Scientist: The target is an Lrp/AsnC family transcriptional regulator from Halobacteria, possibly just one domain of it: MVTAYVMIKANTANVKQLSDAIHGVDAVESCHIVAGDVDLIAKLTADNPDGILEVVGEELRGLEGVEETQTYLTMSEPAAT

The starting antibody Fv, with its heavy chain (HC) and light chain (LC) each numbered sequentially: VH: QVQLVQSGAEVKKPGSSVKVSCKASGGTLSNQDVSWVRQAPGQGLEWMGWIIQFIDFTNYAQKFQGRVIITADESSNTAYMELNSLKSEDTAVYYCAKGSTEGEDEETIIFGGPLGIWGQGTMVTVSS VL: DIVLTQTPLSLPVSLGDQASISCRSSQSLQDSSGNSQFHWYLQKPGQSPKLLIYKESNRFSGVPDRFSGSGSGTDFTLKISRVEAEDLGVYFCSQSYFFAPYTFGAGTKLELK

The predicted pose of the binder on its target:
Amino acid sequence: MVTAYVMIKANTANVKQLSDAIHGVDAVESCHIVAGDVDLIAKLTADNPDGILEVVGEELRGLEGVEETQTYLTMSEPAAT
Amino acid sequence: QVQLVQSGAEVKKPGSSVKVSCKASGGTLSNQDVSWVRQAPGQGLEWMGWIIQFIDFTNYAQKFQGRVIITADESSNTAYMELNSLKSEDTAVYYCAKGSTEGEDEETIIFGGPLGIWGQGTMVTVSS
Amino acid sequence: DIVLTQTPLSLPVSLGDQASISCRSSQSLQDSSGNSQFHWYLQKPGQSPKLLIYKESNRFSGVPDRFSGSGSGTDFTLKISRVEAEDLGVYFCSQSYFFAPYTFGAGTKLELK
Repeated sequence: MVTAYVMIKANTANVKQLSDAIHGVDAVESCHIVAGDVDLIAKLTADNPDGILEVVGEELRGLEGVEETQTYLTMSEPAAT
Repeated sequence: QVQLVQSGAEVKKPGSSVKVSCKASGGTLSNQDVSWVRQAPGQGLEWMGWIIQFIDFTNYAQKFQGRVIITADESSNTAYMELNSLKSEDTAVYYCAKGSTEGEDEETIIFGGPLGIWGQGTMVTVSS
Repeated sequence: DIVLTQTPLSLPVSLGDQASISCRSSQSLQDSSGNSQFHWYLQKPGQSPKLLIYKESNRFSGVPDRFSGSGSGTDFTLKISRVEAEDLGVYFCSQSYFFAPYTFGAGTKLELK
């Protein structure tokens, strides 16, 4: 079981609606709206790091309003982008 | 305005560990990223990692993976940096730092950007 | 990691001189909103670093207007129009591009001739 944090930059003014859509993704444990240089942070869990990258690439980045993502795996496994 | 006050200087032997504290006043740390940056004598600045306690988010620079542990305690409004298996090369001033942006409430995450607020630094000397 | 290459490493000046410090990034620091996630810090002797310029060209609170920043996505310049004694110290460039760990340039020591 691995945890990852995905930083999300949105190209939509309706960040709350995007947050709700991100919550709908099964691997997403939580999603927080951010004041700062990114718009949202999503917490993901999966069985292994490849599962995290698959959700990011196939589900999160495919959502309307997601412009950029950056993935941070917890502990000693740095994110691949 | 938020201020960061760090624990005092430490002298350590090689192979031991050090834990530096960073207490905030005038604001809450738990919903903000807190970074740790070190500076060896006469050298530049080196980012070690960050923490956002509210969401249990930590991230470490690859150089420090496996040796650094960054934690925080919401009740004392204090962040900590522990560096293990100390070597003479770890002799440095250790800073905690954060952005100067303030959120509306403690549930809004504040993350990223320039480091506008710095602690006073903690000298850690590793010598036999 | 994003590498920041700072030049010069030492800059001797007389008070009242114009000074210019350069920093080059190994990749673009411009985000999708057009903001450069690039910053300048000043560290005076015996002090913590202090934020000077953020997001390429914005002066932080309390920073005199003799400081100005400019750049592109990879090449950045800090200028001091008239160096004063309080400006002496080490200048660091830094990036906070959210897709990479924070990194710093090696520093430029601004010192009297």

Colleague: All structures and binding changes discussed here are computed predictions, not experimental observations.

Scientist: Round one pairs HC I109Y in CDR-H3 with LC S32H in CDR-L1. How does it compare with the starting design, our baseline?

Colleague: It ranks lower. In the baseline, HC Ile109 rests against target His32 and Val34, and its backbone hydrogen-bonds with that of target Ala35. LC Ser32 hydrogen-bonds to target Glu67. Both replacements are bulkier, but the variant has no reliable pose, so the loss cannot be traced to either.

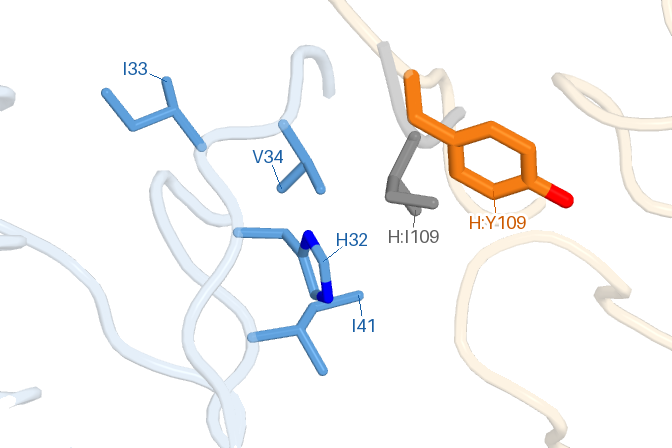
HC I109Y near target His32, Ile33, Val34 and Ile41, with the old side chain gray, the new one orange and target residues blue. In every panel, a dashed line is a polar contact in that particular model; a bond that most other predictions lack is treated as absent in the text.

Scientist: What about HC F57L in CDR-H2 with LC F98T in CDR-L3?

Colleague: The calculation disfavors them. HC Phe57 lies against target Tyr5, Met7 and Tyr72. LC Phe98 spreads over target Lys9, Val38, Glu68 and Gln70, with a backbone hydrogen bond to Tyr72. Smaller side chains probably cover less of these mostly strand residues, though the new contacts are uncertain.

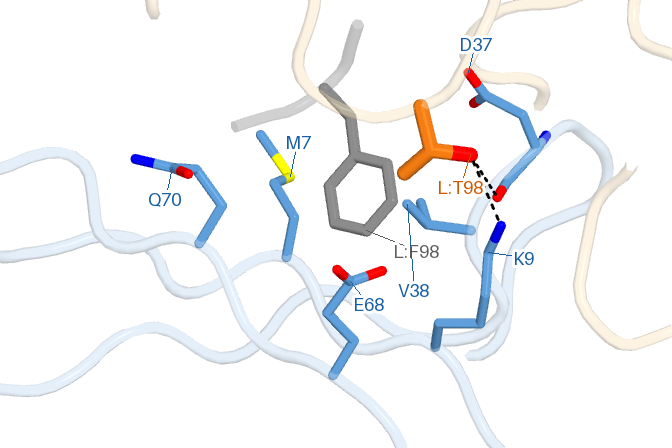
LC F98T with target Met7, Lys9, Asp37, Val38, Glu68 and Gln70.

Scientist: And HC I109F with LC A100L in CDR-L3?

Colleague: The predicted effect is negative. LC Ala100 only grazes target Tyr72, so leucine could either add contact or crowd it. Phenylalanine puts a rigid ring where HC Ile109 meets the target strand. No dependable pose emerges to separate their effects.

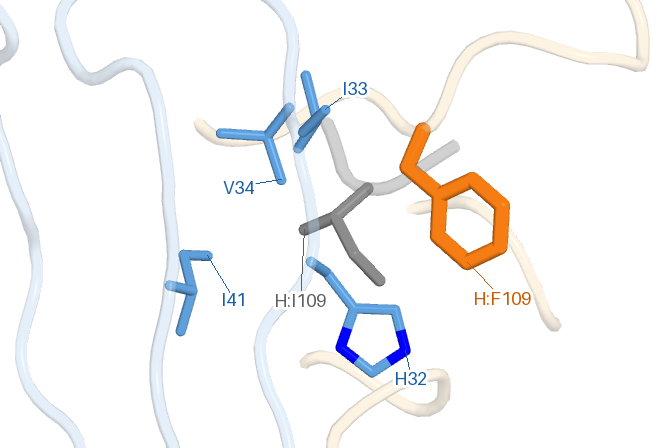
HC I109F beside target His32, Ile33, Val34 and Ile41.

Scientist: What does HC I109W do alone?

Colleague: It ranks below the baseline, and this time the substitution is isolated. Its placement is unresolved, but I infer that tryptophan fits poorly against target His32 and Val34 while the backbone stays close enough to pair with Ala35.

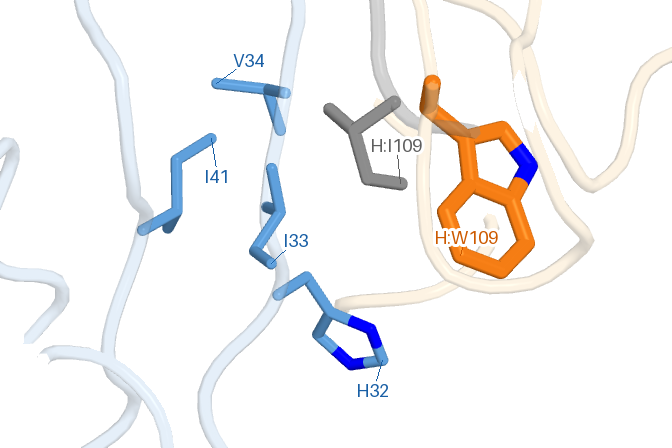
HC I109W beside target His32, Ile33, Val34 and Ile41.

Scientist: How does HC F57L fare with LC F98E?

Colleague: That pair is disfavored, with no trustworthy pose. Glutamate at LC 98 could in principle pair with target Lys9, but it would also approach the negatively charged Glu68. And both positions give up aromatic rings, so charge need not be the cause.

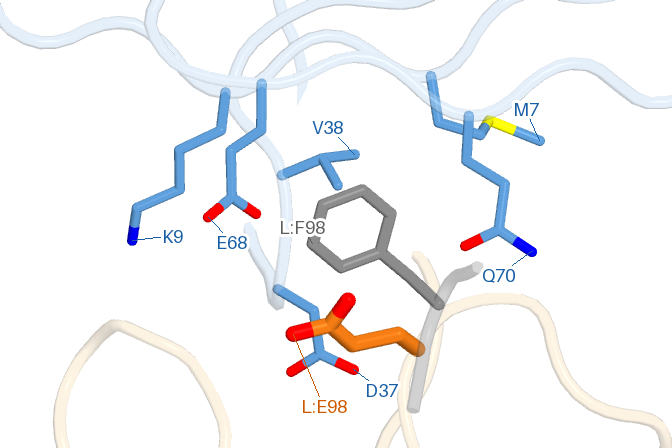
LC F98E with target Met7, Lys9, Asp37, Val38, Glu68 and Gln70.

Scientist: What about HC F57V by itself?

Colleague: The variant ranks lower. Its contacts are unclear, but valine is probably too short to span target Tyr5, Met7 and Tyr72 as phenylalanine does. Being hydrophobic does not appear to be enough here.

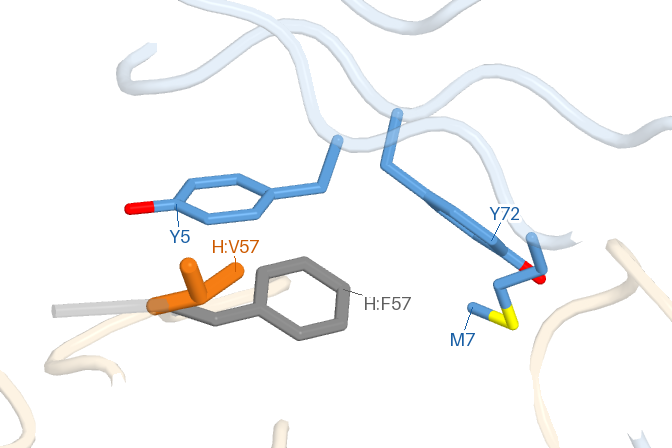
HC F57V laid onto the baseline pose, with target Tyr5, Met7 and Tyr72.

Scientist: Round seven is HC I109L. What happens?

Colleague: Its predicted effect is negative, and the binding geometry becomes uncertain. Leucine matches isoleucine in size but branches farther from the backbone. Isoleucine's beta branch suits an extended backbone, so its shape may support the pairing with target Ala35. That would fit the aromatic variants too, as none is beta-branched.

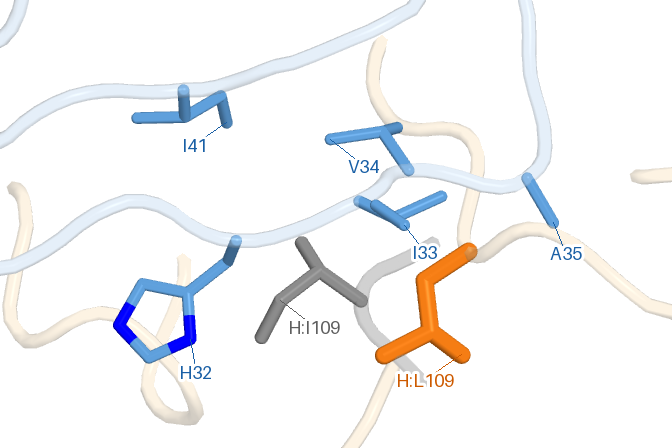
HC I109L laid onto the baseline pose, with target His32, Ile33, Val34, Ala35 and Ile41.

Scientist: And HC F111L in CDR-H3 with LC F98S?

Colleague: Together they rank lower. HC Phe111 covers target Met7 and Ile41 and also pairs its backbone with Ala35. Leucine keeps that position hydrophobic, whereas serine strips away most of LC Phe98's broad surface. Without a credible pose, I cannot apportion the loss.

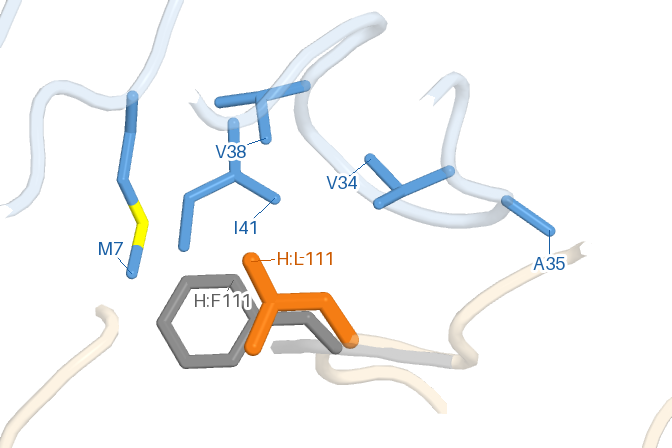
HC F111L among target Met7, Val34, Ala35, Val38 and Ile41.

Scientist: What comes of LC S32Y alone?

Colleague: The calculation disfavors it. LC Ser32 hydrogen-bonds to target Glu67 at close range, and tyrosine carries its hydroxyl much farther out. The new arrangement is undetermined, but a small polar residue seems to suit this spot, consistent with the earlier histidine variant.

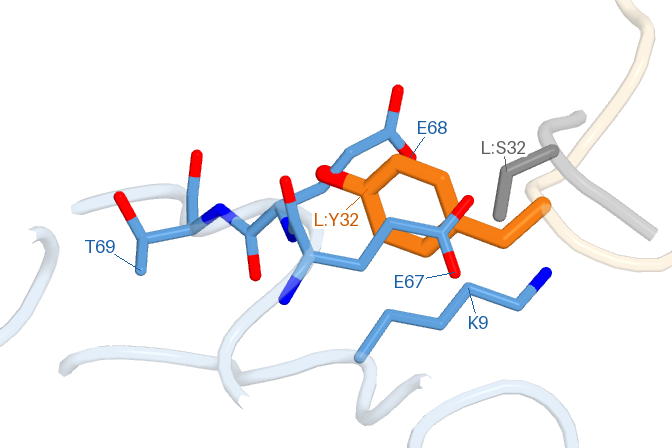
LC S32Y laid onto the baseline pose, with target Lys9, Glu67, Glu68 and Thr69.

Scientist: How about HC N59T in CDR-H2 with LC D31Q in CDR-L1?

Colleague: They rank lower. HC Asn59 leans on target Tyr72, and LC Asp31 just brushes target Lys9. Threonine changes the shape of the former, and glutamine removes a charge that could attract the lysine. Either might matter, but no firm pose supports an explanation.

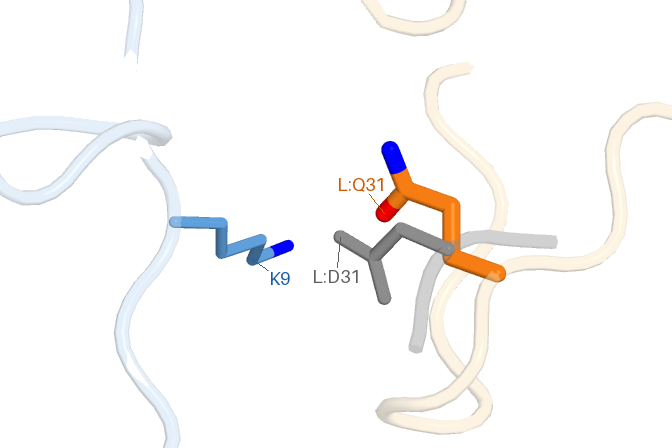
LC D31Q laid onto the baseline pose, near target Lys9.

Scientist: And LC Q37Y in CDR-L1 with LC F98T?

Colleague: The predicted effect is negative, again without a settled pose. LC Gln37 makes only glancing contact with target Asp37, while threonine gives up the LC Phe98 ring. Every variant lacking that ring has ranked lower, though always with a second substitution. The starting design remains the baseline.

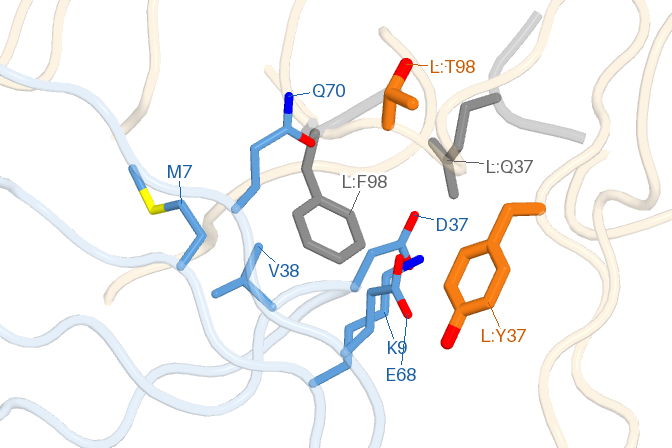
LC F98T and LC Q37Y with target Met7, Lys9, Asp37, Val38, Glu68 and Gln70.

Scientist: What does HC D33I in CDR-H1 do?

Colleague: It ranks higher and becomes the baseline. Neither aspartate nor isoleucine touches the target steadily there. Elsewhere, HC Phe111 gains a backbone-to-backbone hydrogen bond with target Asp37, while HC Ile55 loses its packing on target Tyr5 and HC Phe57 leaves target Met7. Swapping a charge for a hydrophobic side chain may reposition neighboring loops, but the contacts do not clearly explain the gain.

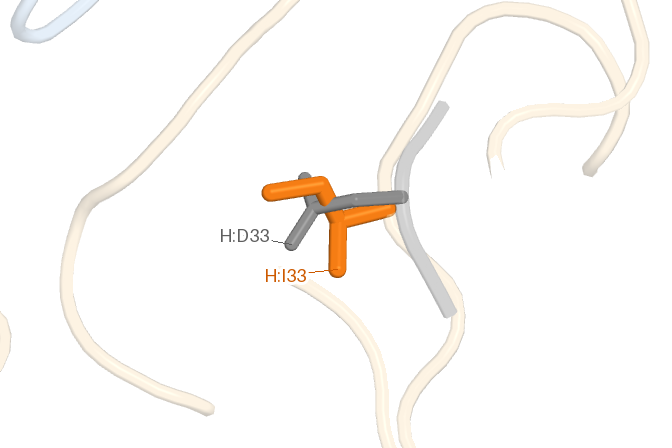
HC D33I, with no target residue close enough to be drawn.

Scientist: On that baseline, how do HC F54L and HC F57W, both in CDR-H2, fare?

Colleague: The calculation strongly favors them, and both carry forward. HC Phe57 was touching target Tyr5 and Tyr72; tryptophan keeps those and reaches Met7 and Ile41 as well. HC Leu54 grazes target His32, where phenylalanine had no steady contact. HC Ile55 packs against target Tyr5 again, though HC Asn59 loses target Tyr72 and LC Phe98 loses target Val38.

A larger ring plausibly fills this aromatic, hydrophobic patch better, which fits the lower ranks of the leucine and valine variants at HC 57. Still, the credit belongs to the pair.

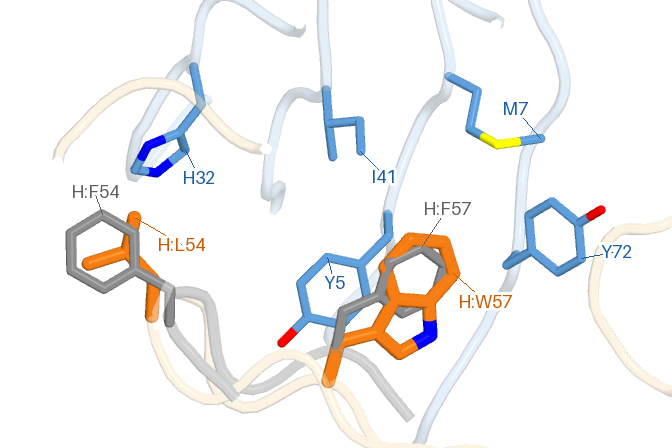
HC F57W and HC F54L with target Tyr5, Met7, His32, Ile41 and Tyr72.

Scientist: What about HC I110Y with HC G112I, both in CDR-H3?

Colleague: The rank is essentially unchanged, so the baseline stays. HC Tyr110 settles against target Ala35, which isoleucine only skimmed. HC Ile112 lightly touches target Gly36 and Asp37, where glycine brushed Asp37. The added contact at this edge brings no net predicted benefit.

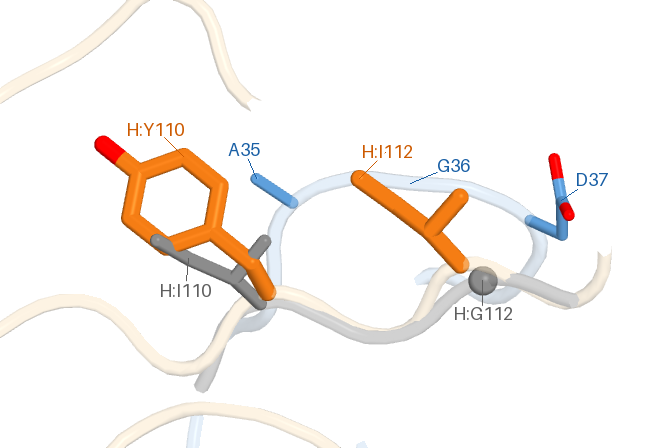
HC I110Y and HC G112I near target Ala35, Gly36 and Asp37.

Scientist: And HC G112I with HC G113H?

Colleague: The predicted effect is positive, making this the new baseline. Direct contact stays faint: both glycines grazed target Asp37, and now HC Ile112 skims target Ala35 and Gly36 while HC His113 brushes Asp37. Farther away, HC Thr108 gains contact with target Ile33, and the HC Ile55 backbone hydrogen-bonds to target Lys43.

Replacing flexible glycines may steady CDR-H3. Since HC G112I also appears in the preceding neutral pair, histidine may be what matters, but neither is tested alone.

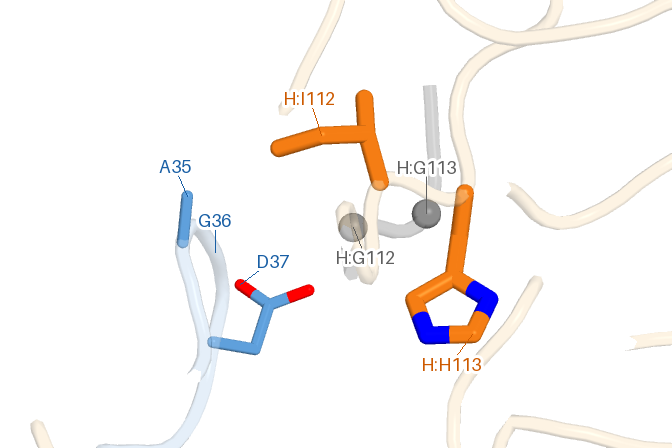
HC G112I and HC G113H near target Ala35, Gly36 and Asp37.

Scientist: What happens with LC Q37L?

Colleague: It ranks far lower and is dropped. Leucine presses against target Asp37, which glutamine only grazed, and the binder shifts. HC Thr108 loses target Ile33 and Val34, and HC Ile109 loses target His32. New contacts from HC Ile55 and Trp57 to target Ile41, and from HC Ile110 to target His32, evidently do not compensate.

A nonpolar group against a carboxylate can displace water without replacing its hydrogen bonds. That may be the cost here, particularly as target Asp37 is the salt-bridge partner of LC Lys55.

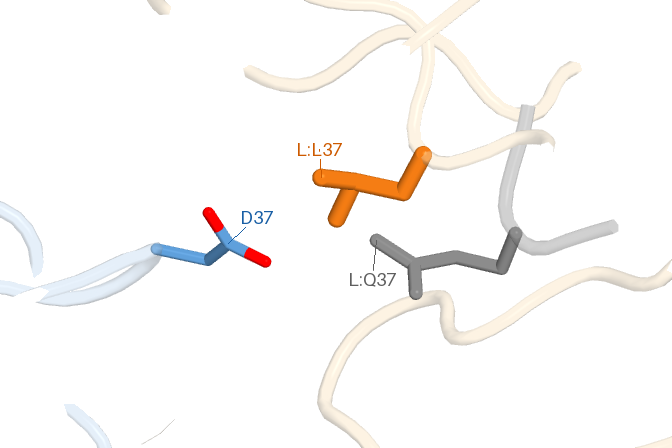
LC Q37L beside target Asp37.

Scientist: How does HC I110Y fare with HC F111L?

Colleague: The calculation rates it about level with the baseline, which stays. HC Leu111 keeps phenylalanine's contacts with target Met7, Val34 and Ile41 and its backbone bond to Ala35. HC Tyr110 again sits more fully on target Ala35 than isoleucine does.

Elsewhere, HC Ile55 gains target Ile41, and the HC Glu107 backbone bonds to target His32. Against that, HC Thr108 loses target Ile33, LC Phe98 loses its bond to target Tyr72, and LC Phe99 leaves target Asp37, which the like-charged LC Asp31 now approaches. Leucine's tolerance here hints that LC F98S drove the loss in round eight, although the baseline has since changed.

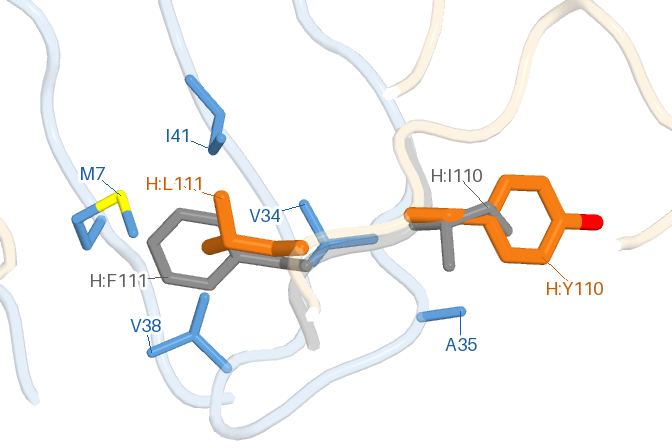
HC F111L and HC I110Y with target Met7, Val34, Ala35, Val38 and Ile41.

Scientist: Which design is best overall?

Colleague: The one from round fifteen, carrying HC D33I, F54L, F57W, G112I and G113H with the LC unchanged. It ranks far higher than the start, and its interface is predicted with confidence.

Its sequence is: VH: QVQLVQSGAEVKKPGSSVKVSCKASGGTLSNQIVSWVRQAPGQGLEWMGWIIQLIDWTNYAQKFQGRVIITADESSNTAYMELNSLKSEDTAVYYCAKGSTEGEDEETIIFIHPLGIWGQGTMVTVSS VL: DIVLTQTPLSLPVSLGDQASISCRSSQSLQDSSGNSQFHWYLQKPGQSPKLLIYKESNRFSGVPDRFSGSGSGTDFTLKISRVEAEDLGVYFCSQSYFFAPYTFGAGTKLELK

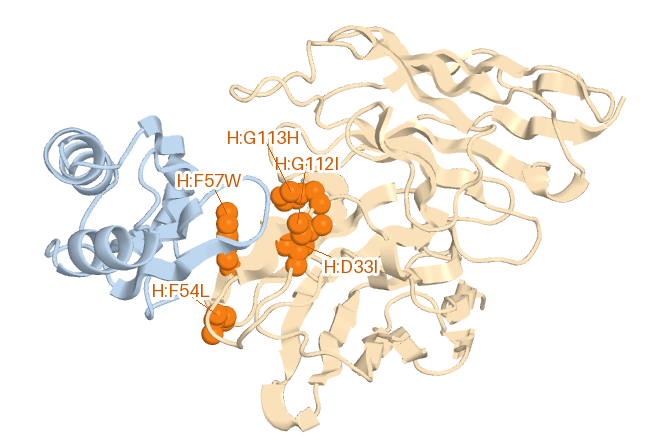
The final complex, with the target pale blue, the binder pale orange and side chains that differ from the start as orange spheres.

Scientist: So what does this target want from a binder?

Colleague: The predictions favor hydrophobic cover over its strands, secured by backbone hydrogen bonds. In CDR-H2, that means a large aromatic at HC 57 over target Tyr5, Met7 and Tyr72. HC Leu54 and Ile55 sit against target His32, while the HC Ile55 and Asp56 backbones bond to target Tyr5.

In CDR-H3, they favor isoleucine at HC 109, its backbone paired with target Ile33 and Ala35, and HC Thr108 alongside on target Ile33 and Val34. HC 111 suits a hydrophobic residue, phenylalanine or possibly leucine, over target Met7, Val34 and Ile41. Isoleucine at HC 33 and the HC Ile112 and His113 pair appear to help indirectly.

On the LC, they favor keeping small, polar Ser32, which in the final model bonds to target Lys9 and Glu68, along with Lys55 opposite target Asp37 and probably Phe98. They argue against shrinking HC 57, replacing HC Ile109 even with leucine, enlarging LC Ser32 and, most strongly, putting leucine at LC 37 against the target's charged Asp37.